# A minibinder for a Spirochaetales DUF192 domain

A lone tryptophan marks one edge of the binding site on this DUF192 domain-containing protein from Spirochaetales, beside a stretch of strands rich in phenylalanine and methionine. Binding was never measured: every structure and outcome here comes from a computational model.

Target sequence, possibly one domain of the protein: MFRKNLKAGEGMLFVFPADQYLSFWMKDTHIPLSIAFLAKDGEILQIDDLKPLSLRTVRSRRSARYALEVLQGSFSDLDVKPGHKIGLPEDFR

Starting binder, 88 residues: MEAFPDESAPLLPSQAVRYKDEEITISFEEDEDGVIGFRIEDPDGEVLYENRIPSDPRSRARFEVEIEDFTMSGYVERYDGFFILVIE

Predicted structure:
Amino acid sequence: MFRKNLKAGEGMLFVFPADQYLSFWMKDTHIPLSIAFLAKDGEILQIDDLKPLSLRTVRSRRSARYALEVLQGSFSDLDVKPGHKIGLPEDFR
Amino acid sequence: MEAFPDESAPLLPSQAVRYKDEEITISFEEDEDGVIGFRIEDPDGEVLYENRIPSDPRSRARFEVEIEDFTMSGYVERYDGFFILVIE
Repeated sequence: MFRKNLKAGEGMLFVFPADQYLSFWMKDTHIPLSIAFLAKDGEILQIDDLKPLSLRTVRSRRSARYALEVLQGSFSDLDVKPGHKIGLPEDFR
Repeated sequence: MEAFPDESAPLLPSQAVRYKDEEITISFEEDEDGVIGFRIEDPDGEVLYENRIPSDPRSRARFEVEIEDFTMSGYVERYDGFFILVIE
């Protein structure tokens, strides 16, 4: 399991009530982010880099339970890849 | 006298999220006191829900909003530098 420091206000976790295909876009977002789509057990299914202000929808290729957004580069700096697991607070599982 | 003019500070992302065949936009804004506002909008930019997230650690801002033909409810929480949105 891996952990790295993230800057305050730079991470967001979206928690859904059921596994489903997820869609996100960066309409009004001015900073480059990356998104990881996660299975219920915290496995990373997919990681995408998001272009600032892009109107293109980014979709999960598999059903996911969570989406985790961080500053672009954060996953690569931590050597985080699909198949790895993110440790989630127990209150959200 | 002017304090920090932080109007150019990075904004939290505004995200279009598709839920139950409806597209909504979820956004966060931080004011000059560090208080985070939470907003849910329809695709036309109309505000469906808006509130402030409590500054206390692990405090939750609960929401319940009508979206077309269903109710979406949940909460937003601050967690050690992360913002967590839970849809229930």

The binder's first strand runs alongside the tryptophan, target W25, and rests side chains against target M12, F14, F16 and F24. Its seventh strand forms backbone hydrogen bonds with target G11, L13 and V15. Each mutant is made from the running best and compared with it.

## 1. V17→M

Binder V17, in the first strand, lies against target F16 and F24. With methionine there, predicted binding is stronger, and the mutant becomes the running best.

M17 keeps those partners and reaches target F14 as well. Its longer, flexible side chain probably fills the space among the rings more fully. Binder Q15 also trades a hydrogen bond with target E69 for one with the W25 backbone, and binder P43 gains a backbone hydrogen bond to target K27.

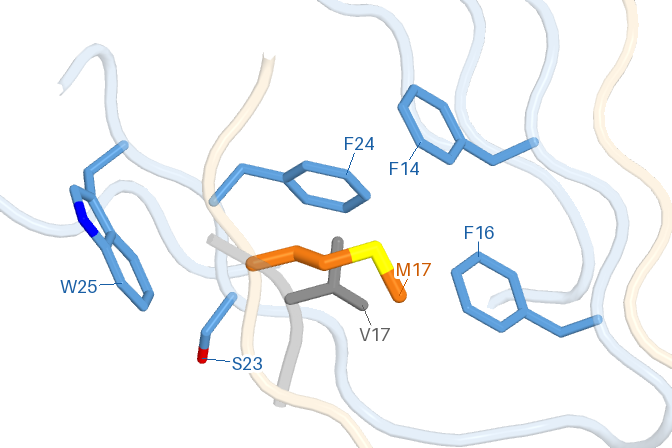
Binder V17→M beside target F14, F16 and F24, with the old side chain gray, the new one orange and target residues blue. Only one of the repeated predictions is pictured each time, with dashes for its possible hydrogen bonds; the text follows the consensus of the predictions, so the two can differ.

## 2. E77→Y and L85→I

Binder E77, in the sixth strand, only grazes target F92. Binder L85, in the seventh, contacts target M12 and F14 while its backbone pairs with L13 and V15. The calculation favors the double mutant, so both changes carry forward.

Y77 lightly brushes target D91 and F92, and I85 retains the leucine's contacts. Isoleucine's β-branching suits a strand, and tyrosine removes a negative charge near an acidic target loop. Either could help, but neither is tested alone.

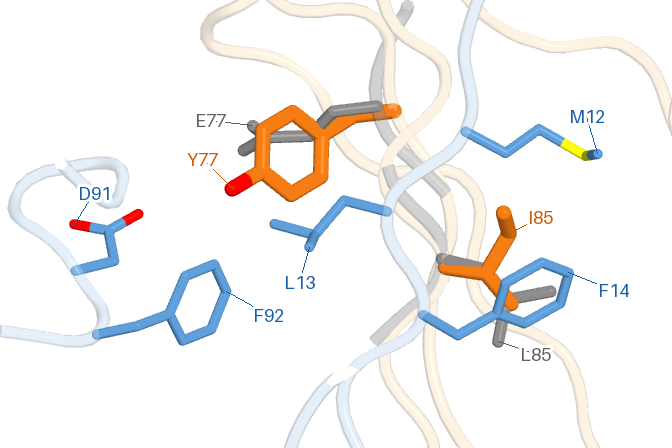
Binder L85→I and E77→Y with target M12, L13, F14, D91 and F92.

## 3. G37→A

Binder G37 sits in the third strand, without lasting contact with the target. Alanine leaves predicted binding essentially unchanged, and the running best stands. The added methyl group finds no target partner either, which plausibly explains the indifference.

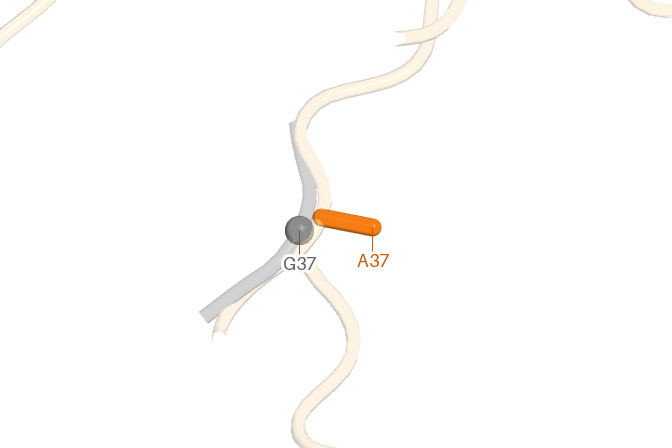
Binder G37→A, with no target residue near enough to be drawn.

## 4. L11→M

Binder L11, a loop residue, makes glancing contact with target I31. The calculation has no real preference between the two designs, so leucine stays. M11 settles against target H30, apparently exchanging one peripheral contact for another of similar worth.

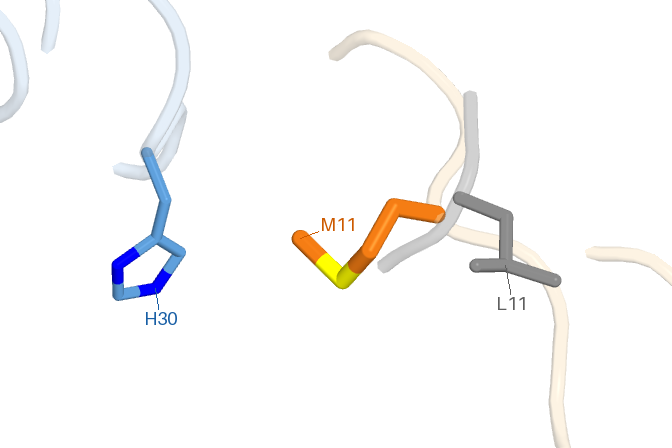
Binder L11→M beside target H30.

## 5. P10→T and Q15→H

Binder P10 lies in a loop and has no regular target partner. Binder Q15, in the first strand, touches target M12, F14, F24 and E69 and hydrogen-bonds to the W25 backbone. Together the changes are predicted to impair binding, and both are discarded.

T10 stays clear of the target. H15 keeps M12 and hydrogen-bonds to E69, but loses F14, F24 and the bond to W25. Binder P13 also parts from target M12. A rigid imidazole may be unable to follow glutamine's path between the rings, although the loop change could share responsibility.

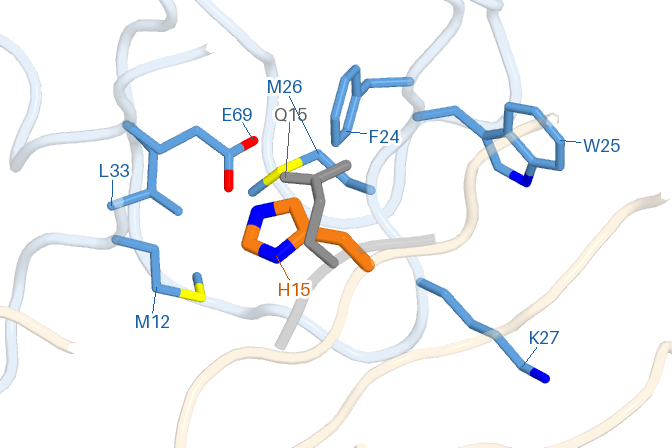
Binder Q15→H among target M12, F24, W25 and E69.

## 6. P13→L and E88→R

Binder P13, in the first strand, rests against target M12, and the terminal binder residue E88 skims target P17. Predicted binding is stronger for this mutant, which takes over as the running best.

Binder L13 reaches target L6 as well as M12, while R88 has only faint contact with target P17 and R93. Elsewhere, binder I26 meets target F14 and binder F83 meets M12. Leucine offers more nonpolar surface than proline and a backbone better suited to a strand. That is an attractive explanation, but its effect is not separated from the charge reversal.

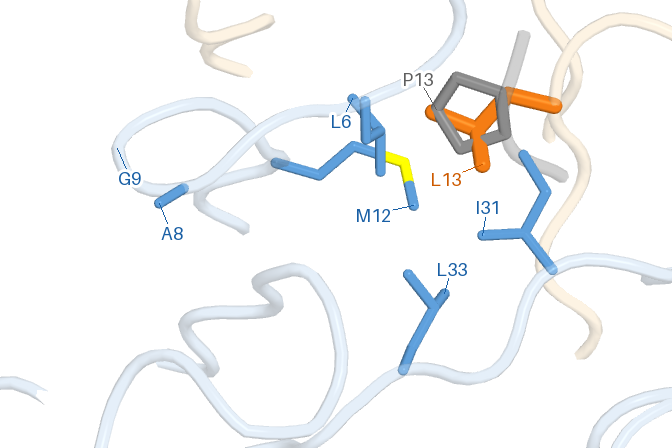
Binder P13→L near target L6, M12 and I31.

## 7. R78→G

Binder R78, in the sixth strand, does not consistently reach the target. Removing its side chain is neutral in the calculation, and the change is not kept. G78 makes no contact either, suggesting that the interface does not rely on this arginine.

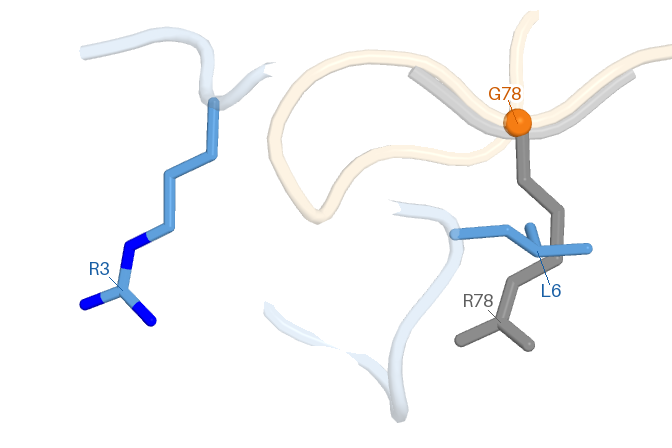
Binder R78→G with target R3 and L6.

## 8. F83→M

Binder F83 pairs through its backbone with target G11 and L13, and its ring touches M12. Predicted binding holds level with methionine, so the running best retains phenylalanine. M83 loses the M12 contact but preserves the hydrogen bonds. The backbone seems to be this position's main contribution.

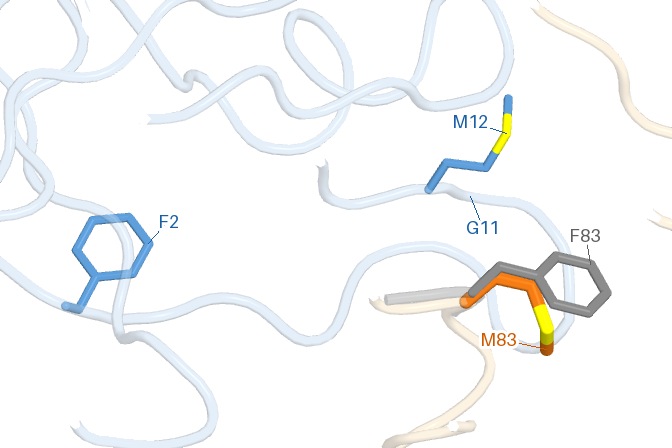
Binder F83→M near target F2, G11 and M12.

## 9. L11→F and R78→K

In the running best, neither binder L11 nor R78 holds a persistent contact with the target. The pair is neither favored nor disfavored, and is set aside. F11 and K78 likewise remain unengaged, and a new contact between binder I84 and target P89 brings no evident benefit.

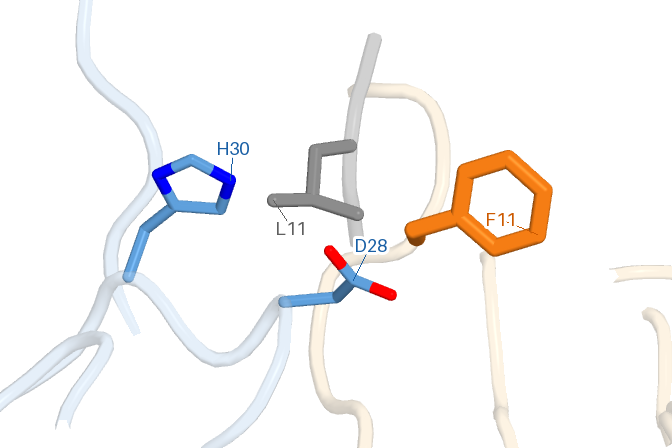
Binder L11→F with target D28 and H30.

## 10. L12→A and R88→K

Binder loop residue L12 brushes target I31, while binder R88 lies at the fringe of target P17 and R93. The mutant's predicted binding is about the same, and neither change is adopted. A12 no longer reaches the target, and K88 keeps only a light touch on P17. The lost contacts were probably too marginal to matter.

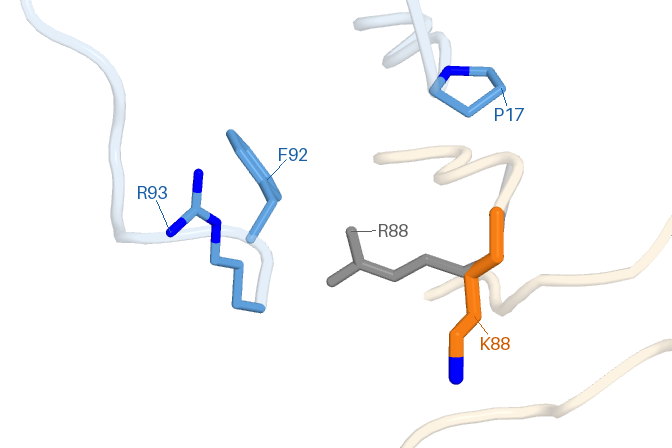
Binder R88→K near target P17, F92 and R93.

## 11. M17→F and Y49→F

Binder M17 nestles against target F14, F16 and F24, whereas binder Y49, in the fourth strand, has no stable target contact. The calculation treats the mutant as equivalent, leaving the running best in place.

F17 engages the same rings, and F49 remains apart. Binder F28 loses target M12, and binder R18 approaches the like-charged target R59. Since methionine and phenylalanine both reach F14, which valine does not, nonpolar reach may matter more here than aromaticity.

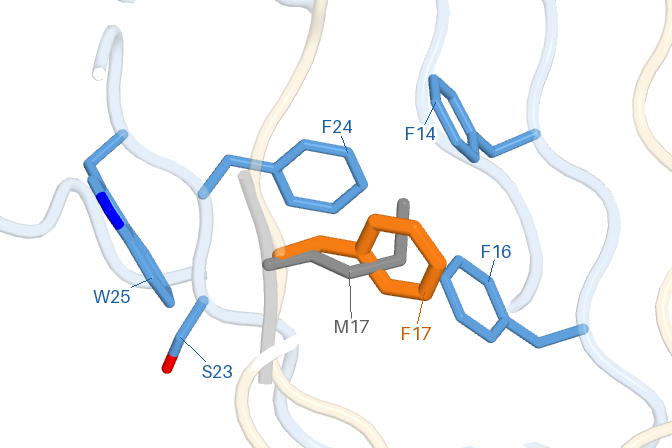
Binder M17→F beside target F14, F16 and F24.

## 12. R18→K and I26→V

Binder R18 pairs with target S23 from backbone to backbone, and binder I26, in the second strand, touches target F14. No appreciable shift in predicted binding follows, and the changes are dropped.

K18 keeps the pairing and adds packing against S23, while V26 still reaches F14. Binder Y19 loses target F16. Both substitutions seem conservative enough to preserve their positions' roles.

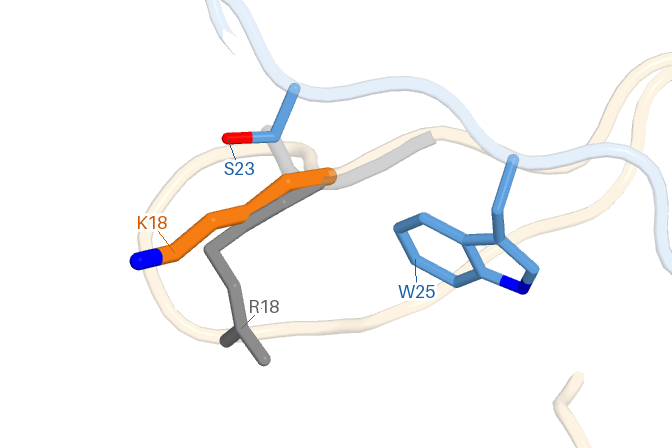
Binder R18→K near target S23 and W25.

## 13. E23→D and E30→D

Of these second-strand binder residues, E23 leans on target W25 and E30 has no dependable contact. Shortening both makes little difference to the calculation, so the glutamates remain.

D23 still meets the tryptophan, presumably having enough reach, and D30 stays free. Binder P10 and E29 pick up contacts near the target's N-terminus without a net advantage.

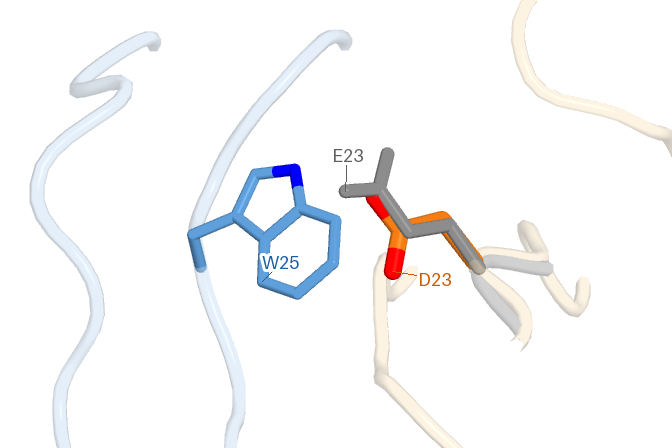
Binder E23→D beside target W25.

## 14. I85→V

Binder I85 touches target M12 and F14 and shares backbone hydrogen bonds with L13 and V15. Valine gives comparable predicted binding and does not displace isoleucine.

V85 gives up M12 but retains F14 and the strand pairing, which may be the essentials here. Binder residues 10 to 12 also meet target R3 and K4, which could offset a small loss.

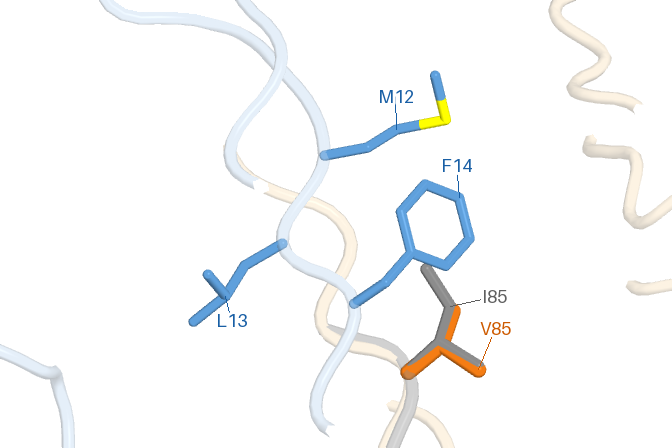
Binder I85→V with target M12, L13 and F14.

## 15. F82→Y

Binder F82, in the seventh strand, lies against target G9 through M12 and also L68 and V70. Adding a hydroxyl is predicted neither to improve nor to impair binding, and F82 is retained.

Y82 loses G9 and M12 but keeps E10, G11, L68 and V70, while binder Y77 gains contact with target E90. The shared aromatic ring likely provides what this patch needs.

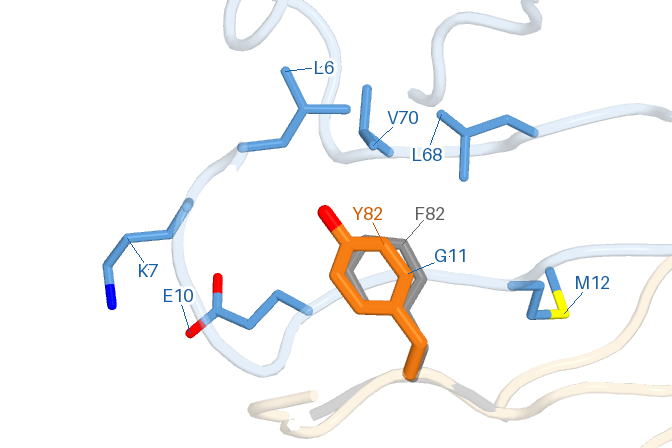
Binder F82→Y among target E10, G11, M12, L68 and V70.

## 16. F4→W and L11→F

Binder F4 and L11 both occupy loop positions without a settled target partner. Enlarging them leaves predicted binding much as before, and the running best is unchanged.

W4 makes no contact. F11 now touches target K4 and I31, and binder Y75 hydrogen-bonds to target E90. Phenylalanine at 11 has thus appeared with and without contacts to no clear effect, suggesting a loosely engaged loop.

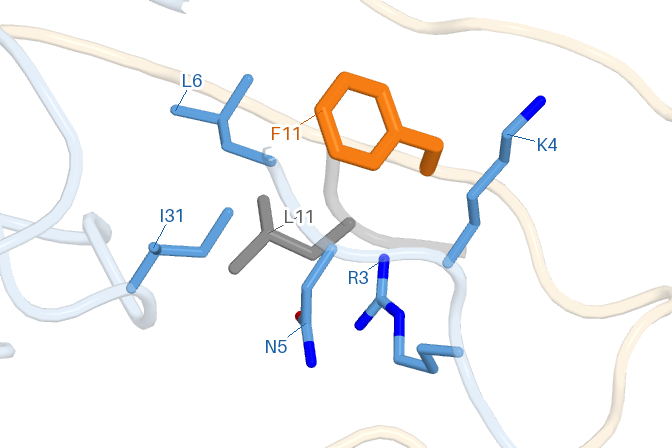
Binder L11→F near target K4 and I31, with the old binder superposed on the new pose.

## 17. P10→V

Binder P10 has no enduring contact with the target. The calculation is indifferent to valine, and proline stays. V10 is equally detached, though binder L13 gains target G11. This tolerance points toward Q15→H as the costly change in mutant 5, without proving it, since threonine is never tried alone.

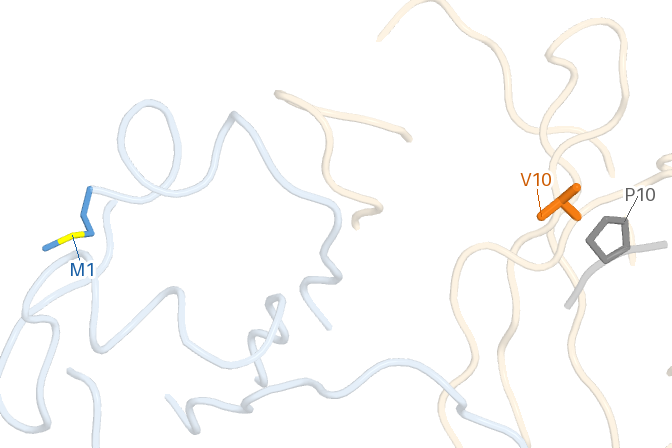
Binder P10→V with target M1.

## What the target asks of a binder

The best design overall is mutant 6, which carries P13→L, V17→M, E77→Y, L85→I and E88→R. Its predicted binding is far stronger than that of the starting binder, and its interface is modelled with confidence.

Final binder: MEAFPDESAPLLLSQAMRYKDEEITISFEEDEDGVIGFRIEDPDGEVLYENRIPSDPRSRARFEVEIEDFTMSGYVYRYDGFFIIVIR

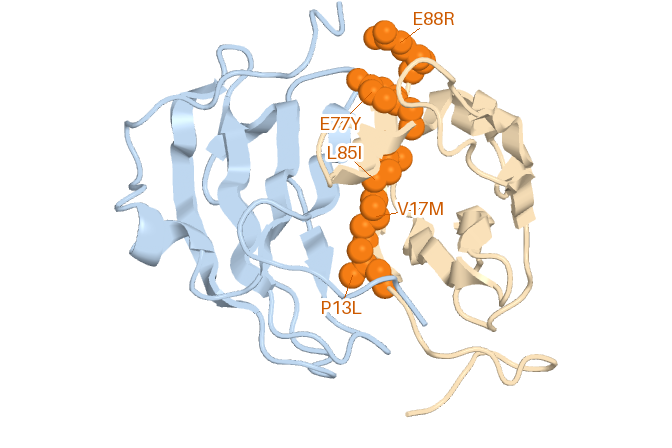
The final complex, with the target pale blue, the binder pale orange and side chains that differ from the start as orange spheres.

The predictions favor a binder that pairs strands with the target in two places. Binder residues 81, 83, 85 and 87 form backbone hydrogen bonds along target G11, L13 and V15, while binder A16 and R18 pair with target W25 and S23. Related side chains are tolerated at 18, 83 and 85 with the pairing intact.

Nonpolar packing completes the core. Binder position 17 is best served by a large hydrophobic residue, methionine or phenylalanine, reaching target F14, F16 and F24. Position 82 suits an aromatic ring against target L68 and V70. Binder L13 covers target L6 and M12, although its benefit is seen only alongside R88. Binder I84 and V86, never varied, meet target F92. At the rim, binder Y77 and R60 make a hydrogen bond and a salt bridge with target E90.

Glutamine is the safer choice at binder position 15, where it combines aromatic contacts with a hydrogen bond to the target W25 backbone. The calculations argue against histidine there, at least together with T10, and against a side chain as short as valine at 17. They offer little reward for the changes tried at peripheral binder positions such as 4, 10, 11, 12, 37 and 78.